Researcher: The target is a STAS domain-containing protein from Succinimonas, possibly just one domain of it: MDITITENDTHTLMAVSGRIDAITSPDLDAKFNEYHENARKKAAKLPVVLDLSQAEYISSAGLRSVLKMAKTCNAEKNRLLICGIQPLVYEVFRISGFVSILTIVNTREDALAML

The starting binder is a nanobody: QVQLQESGGGLVQAGGSLRLSCAASGRGSRIERMGWYRQAPGKERELVATIEYDGSIKYADSVRGRFTIARDNAKNTVYLQMNSLNPEDTAVYYCNAYAKSIITLILYKYWGQGTQVTVSS

A model of the two together, with the target as the first chain:
Amino acid sequence: MDITITENDTHTLMAVSGRIDAITSPDLDAKFNEYHENARKKAAKLPVVLDLSQAEYISSAGLRSVLKMAKTCNAEKNRLLICGIQPLVYEVFRISGFVSILTIVNTREDALAML
Amino acid sequence: QVQLQESGGGLVQAGGSLRLSCAASGRGSRIERMGWYRQAPGKERELVATIEYDGSIKYADSVRGRFTIARDNAKNTVYLQMNSLNPEDTAVYYCNAYAKSIITLILYKYWGQGTQVTVSS
Repeated sequence: MDITITENDTHTLMAVSGRIDAITSPDLDAKFNEYHENARKKAAKLPVVLDLSQAEYISSAGLRSVLKMAKTCNAEKNRLLICGIQPLVYEVFRISGFVSILTIVNTREDALAML
Repeated sequence: QVQLQESGGGLVQAGGSLRLSCAASGRGSRIERMGWYRQAPGKERELVATIEYDGSIKYADSVRGRFTIARDNAKNTVYLQMNSLNPEDTAVYYCNAYAKSIITLILYKYWGQGTQVTVSS
């Protein structure tokens, strides 16, 4: 699993590739927590775009990590947009019943345009 | 699944007014955002105004104070009242919307086919 974080003056892009499972989800948690702590120091909260277009698998542990990210952003009144979810990965989100409390956008381009 | 139909474009003299309408149809959940973009010849498409379901509005600086966006959530229709038009407002105006699929709840972006606005001096 690889995680890339790109920051600019309009948003933070987190791009995840590979598998988000019980073995790798702690790395996702740690990466988001590190970003989140650094963002607090800047006193400027920018929307976060989580791009899952290269994430080919998610387990229930991986989904729980995404839900924690969403909860953290919501508590800070910061937007989290999730985009590019592959069909098989989407089924995990759908079965969980949490799709309605997430903001899921079709593509990265559409998510960025919605900012 | 959502179809956007613009109306109200045309030719108008500088200083005049036009009112654009865009009706959304098709199967879908409520439309989260509706808006207007425009594209002048040789230029990139640019935002004119957006309005959220809750009524939150954004305007481009170039139209602030002259244009007014409004939406009727019951009719899924967005309006753009354009006053004090000048030749620089000449463009194709496109209706835009974001709506969730009723099946997946994924947000999709939709575009109308555009309507020509021409402001003569």

Where do they meet?

Modeller: The structures and outcomes here are all computed predictions, with no experimental measurement behind them. Numbering runs sequentially along each chain, not by an antibody scheme.

The binder's CDR3 lies along a target strand, with its L107 forming backbone hydrogen bonds to target I104 and N106. Binder residues T104 to I106 reach toward target Y90, V99 and S100. Binder Y98 and K109, with R33 from CDR1, meet the target's last helix around D110 and M114.

Researcher: The first step changes the binder by R33T, L107D and Y108G. What happens?

Modeller: The model finds this far less likely to bind and cannot place it confidently. Originally, R33 hydrogen-bonds to the backbone of target M114, L107 rests on target V105, and Y108 on target N106. Shortening these side chains and putting a charge beside a valine could all hurt, but their effects cannot be separated.

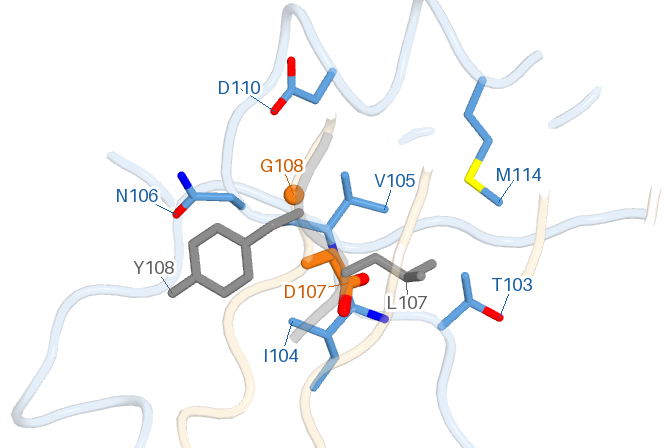
L107D and Y108G, laid onto the earlier design's pose near target I104, V105 and N106, with old side chains gray, new ones orange and target residues blue. In every panel, a dashed line is a polar contact in that particular model; the discussion ignores those that don't recur across predictions.

Researcher: What about Y98K?

Modeller: Predicted binding becomes far less likely, again without a reliable pose. The tyrosine lies against target D110 and M114. Lysine might seem a partner for the aspartate, but a flexible, charged chain probably cannot replace the ring's broad packing surface.

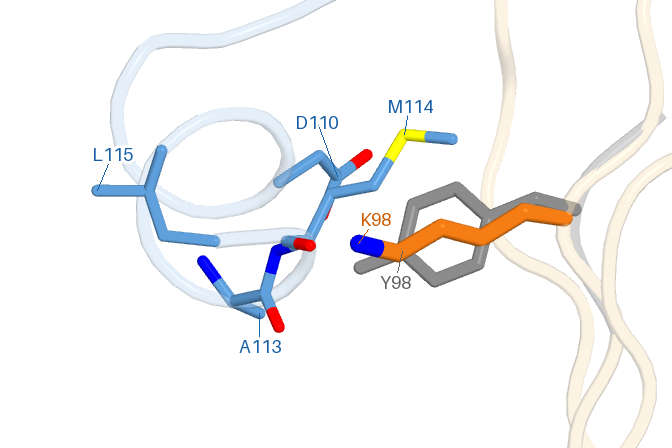
Y98K, laid onto the earlier design's pose beside target D110, A113 and M114.

Researcher: And I106W?

Modeller: It is far less likely to bind, by the model, which settles on no dependable arrangement. The isoleucine fits against target Y90, V105 and N106, where tryptophan may simply be too bulky.

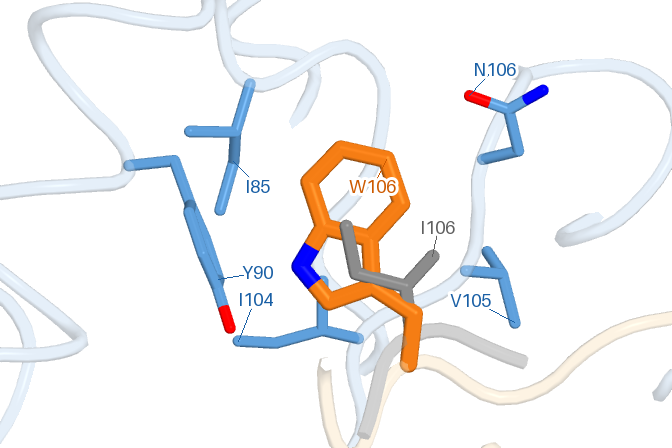
I106W near target Y90, V105 and N106.

Researcher: How does L107I fare?

Modeller: The model rates it more likely to bind, and it becomes the working design. Isoleucine keeps the backbone hydrogen bonds to target I104 and N106 and the contact with V105, and also reaches M114. That added hydrophobic contact may explain the gain, along with the liking of beta-branched residues for strands.

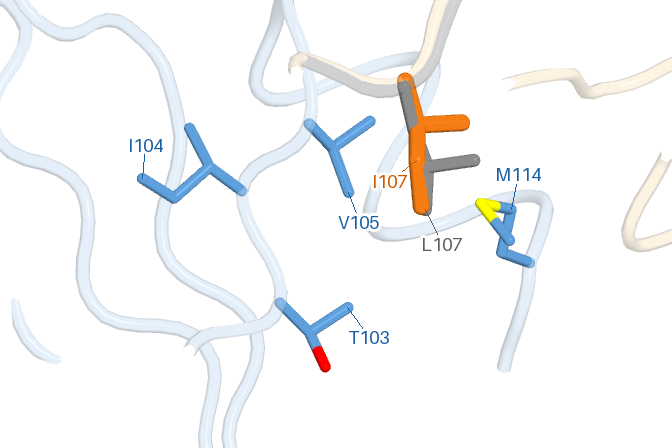
L107I beside target I104, V105 and M114.

Researcher: With I107 in place, what does L105Q do?

Modeller: The predicted chance of binding is about the same, so the leucine stays. It touches target V99 and S100, whereas glutamine touches only V99. This position apparently tolerates a polar side chain.

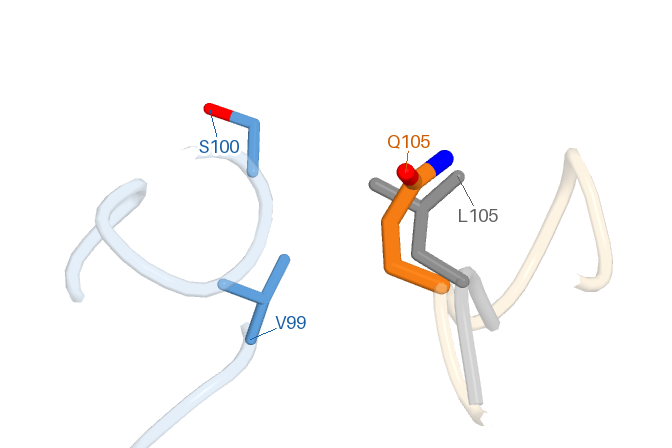
L105Q next to target V99 and S100.

Researcher: Suppose R33Y, Y98F and I107V come together?

Modeller: That combination is less likely to bind, by the model. R33 in the working design hydrogen-bonds to the backbone of target A113 and M114, while tyrosine only grazes them. F98 adds contact with target A113, and V107 keeps the strand pairing and adds contact with target I104. The lost hydrogen bonds are a plausible cause, though this step cannot isolate them.

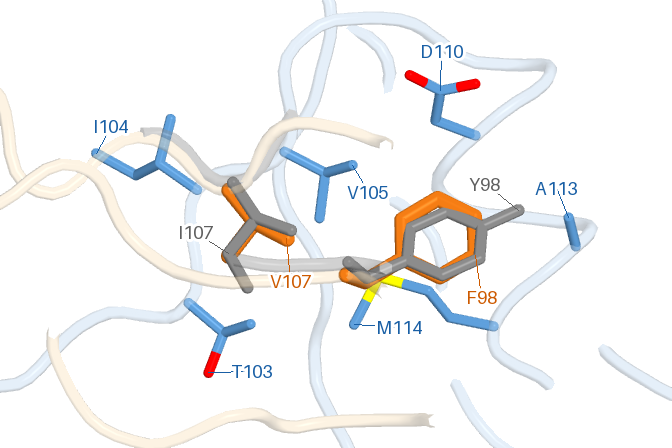
I107V and Y98F near target I104, V105, D110, A113 and M114.

Researcher: What about T104A in the binder?

Modeller: The model makes binding less likely. Threonine and alanine both touch target Y90 and hydrogen-bond to it through their backbone, so the contacts do not explain the drop.

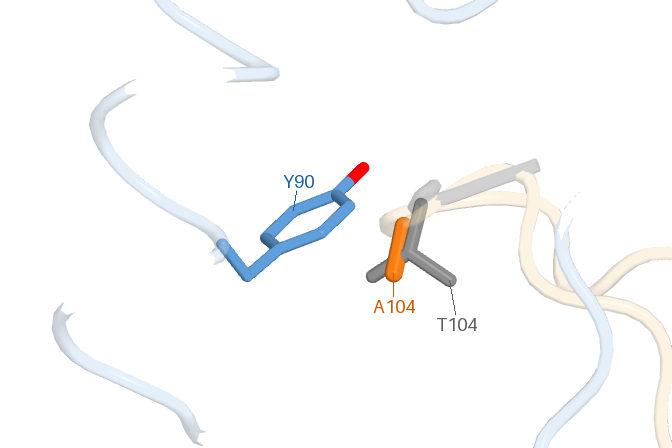
T104A beside target Y90.

Researcher: How do E32Q, R33K and Y108N work out?

Modeller: Together they lower the predicted likelihood of binding. Binder position 32 only brushes target M114 either way. K33 keeps the hydrogen bond to target A113 but loses arginine's bond and packing with M114. N108 trades the ring's packing on target N106 for a hydrogen bond. Reduced packing at either place could be responsible.

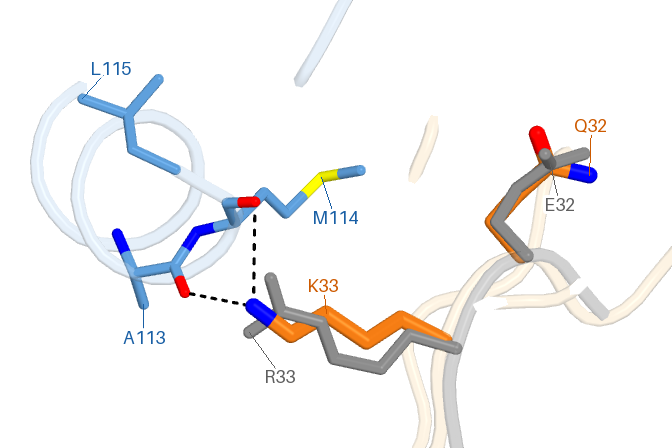
R33K and E32Q near target A113, M114 and L115.

Researcher: And T104A with I107V and Y108S?

Modeller: This variant is far less likely to bind, by the model, and has no trustworthy pose. The changes shrink side chains that lie against target Y90, V105, M114 and N106. T104A is unfavorable even alone, and the other two may compound it.

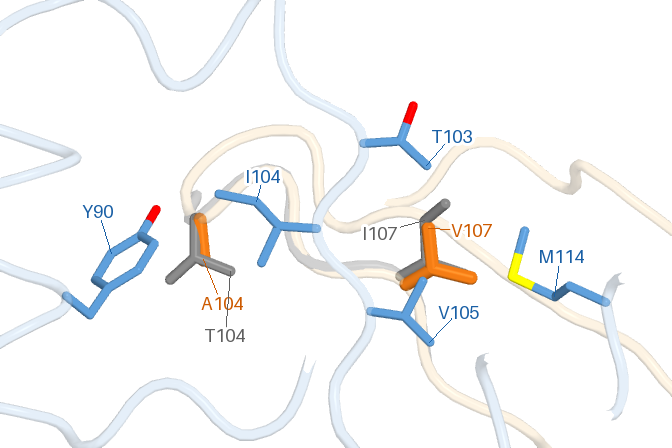
I107V and T104A near target Y90, V105 and M114.

Researcher: What does Y98V do?

Modeller: Binding is far less likely in the prediction. Valine still touches target M114 but no longer D110. Binder K109 gains contact with target A113 yet loses its salt bridge to D110. Binder R33 also loses its hydrogen bond to A113, and I106 its contact with target V105. The ring seems to support its neighbors in a way a small hydrophobic residue cannot.

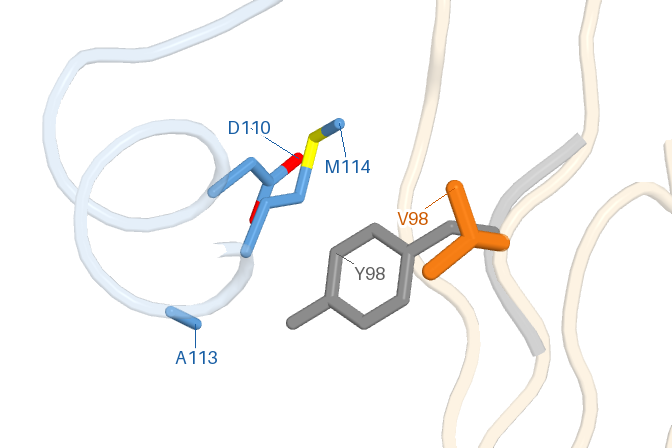
Y98V beside target D110, A113 and M114.

Researcher: And Y98F by itself?

Modeller: By the model, it is more likely to bind, so F98 joins I107 in the working design. Phenylalanine retains contact with target D110 and M114 and adds A113, although binder I106 loses touch with target V105. A ring without the hydroxyl may sit better on this largely nonpolar patch. It also suggests that the earlier setback involving Y98F came from the accompanying changes.

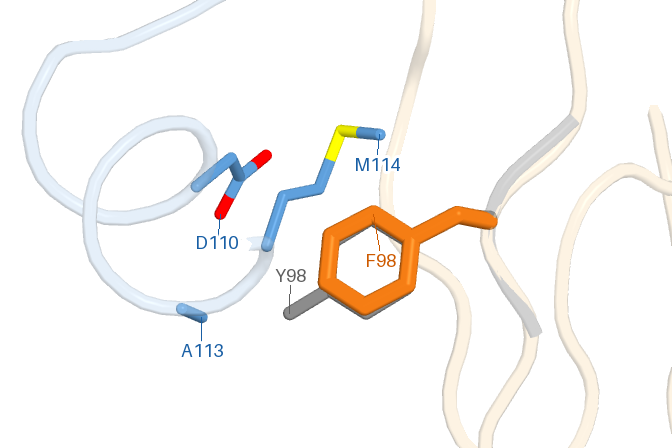
Y98F beside target D110, A113 and M114.

Researcher: What comes of L105Q, I107W and Y108G?

Modeller: The model judges them far less likely to bind. W107 keeps isoleucine's contacts, Q105 loses target S100, and binder I106 gains target I104 and V105. G108 gives up target N106 and scarcely reaches D110. Since L105Q was neutral earlier, suspicion falls on tryptophan's bulk or glycine's flexibility and missing ring.

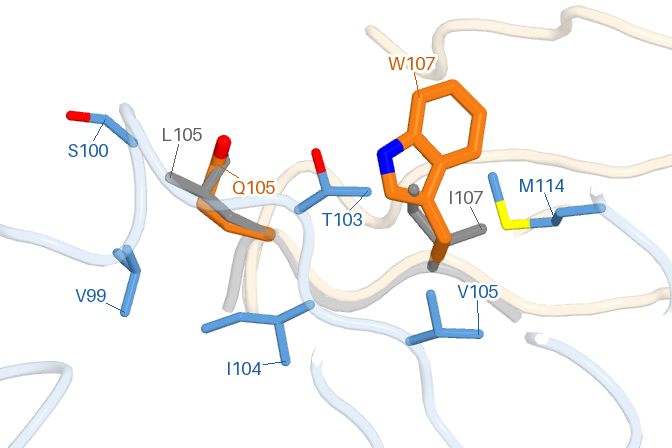
I107W and L105Q near target V99, S100, V105 and M114.

Researcher: How does L105Q alone behave now that F98 is present?

Modeller: Its predicted likelihood of binding is essentially unchanged, and it is not adopted. Glutamine again keeps target V99 and drops S100, apparently at little cost.

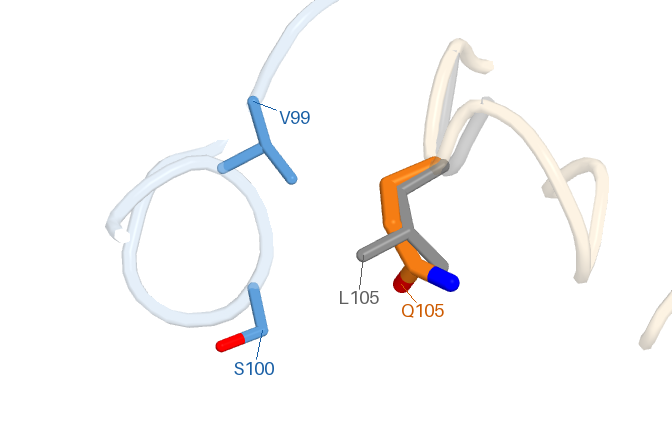
L105Q alongside target V99 and S100.

Researcher: What about a charge there, L105E?

Modeller: The model sees it as about equally likely to bind, and the working design stays put. Glutamate touches target V99 and S100 just as leucine does. Perhaps its carbon stem supplies the contact while the charged tip stays in water.

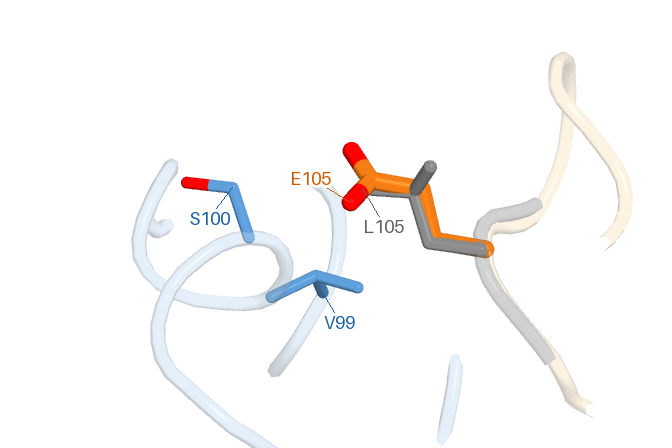
L105E alongside target V99 and S100.

Researcher: And Y108E?

Modeller: That change leaves the design less likely to bind, by the model. Tyrosine rests on target N106, whereas glutamate makes no lasting target contact. Binder I106 picks up target I104 and V105, but this apparently does not make up for the ring.

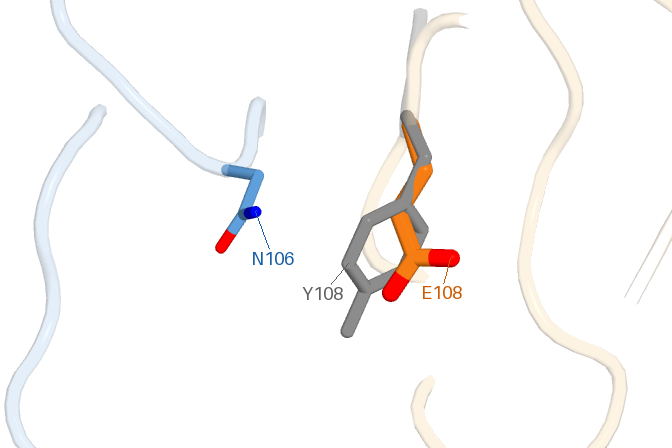
Y108E near target N106.

Researcher: What happens with I31M, L105Q and K109R?

Modeller: The prediction shifts to more likely to bind, and all three enter the working design. Binder position 31 has no stable target contact before or after, and Q105 touches only target V99. R109 still lies against target D110 but lacks lysine's salt bridge. These contacts do not account for the gain. L105Q alone is neutral, which points to the other changes or the combination.

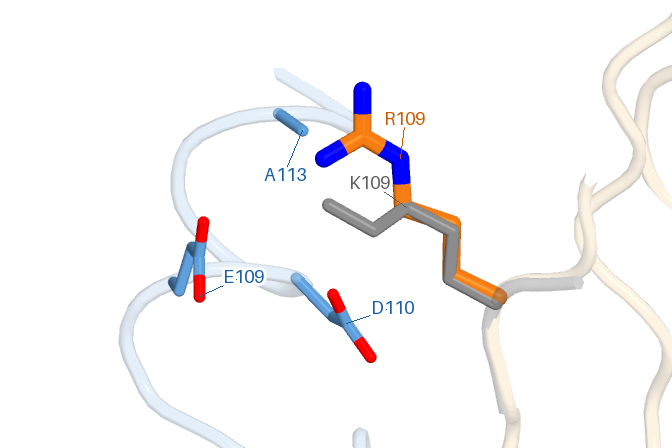
K109R near target E109, D110 and A113.

Researcher: And R33K, F98Y and I106V on that background?

Modeller: The result is far less likely to bind, by the model. K33 hydrogen-bonds to the backbone of target A113, M114 and L115, but loses arginine's packing on M114. Y98 touches the same residues as phenylalanine. V106 adds target I104 and V105, and binder T104 regains packing on target Y90. Extra contacts evidently need not help. F98Y undoes an earlier gain, but no single change can be blamed here.

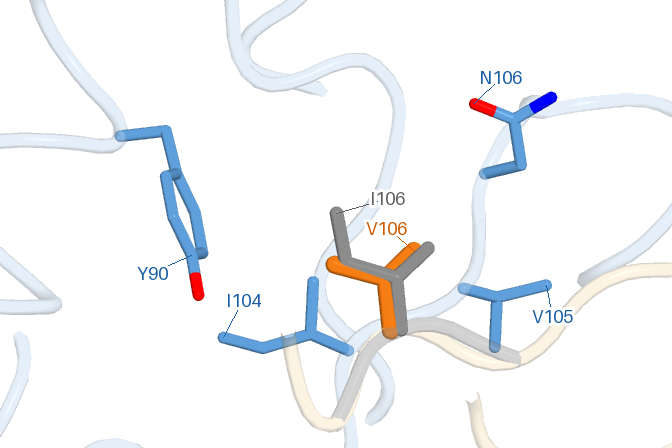
I106V near target Y90, I104, V105 and N106.

Researcher: Which design comes out best overall?

Modeller: The one carrying I31M, Y98F, L105Q, L107I and K109R. The model finds it far more likely to bind than the start and is confident in its interface.

Its sequence is: QVQLQESGGGLVQAGGSLRLSCAASGRGSRMERMGWYRQAPGKERELVATIEYDGSIKYADSVRGRFTIARDNAKNTVYLQMNSLNPEDTAVYYCNAFAKSIITQIIYRYWGQGTQVTVSS

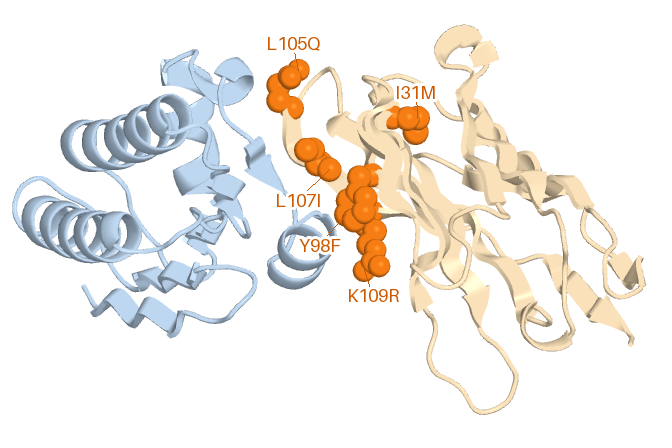
The whole final complex, with the target pale blue, the binder pale orange and side chains that differ from the start as orange spheres.

Researcher: So what does this target want from a binder?

Modeller: The predictions favor a CDR3 that pairs backbone to backbone with target I104 and N106, with isoleucine at binder position 107 reaching target V105 and M114. They favor an aromatic ring at binder 98, preferably phenylalanine, over target D110, A113 and M114. Around that core, they favor binder T104 and I106 by target Y90, and Y108 on target N106.

Binder R33, which bonds to the backbone of target A113 and M114, looks worth keeping despite the like charge of target R79 nearby, though it is only ever replaced alongside other changes. Binder 105 accepts leucine, glutamine or glutamate. At binder 109, lysine or arginine lies against target D110, and a salt bridge appears optional.

By these predictions, the binder should avoid lysine or valine at 98, alanine at 104, tryptophan at 106 and glutamate at 108, and shrinking several interface side chains at once is risky.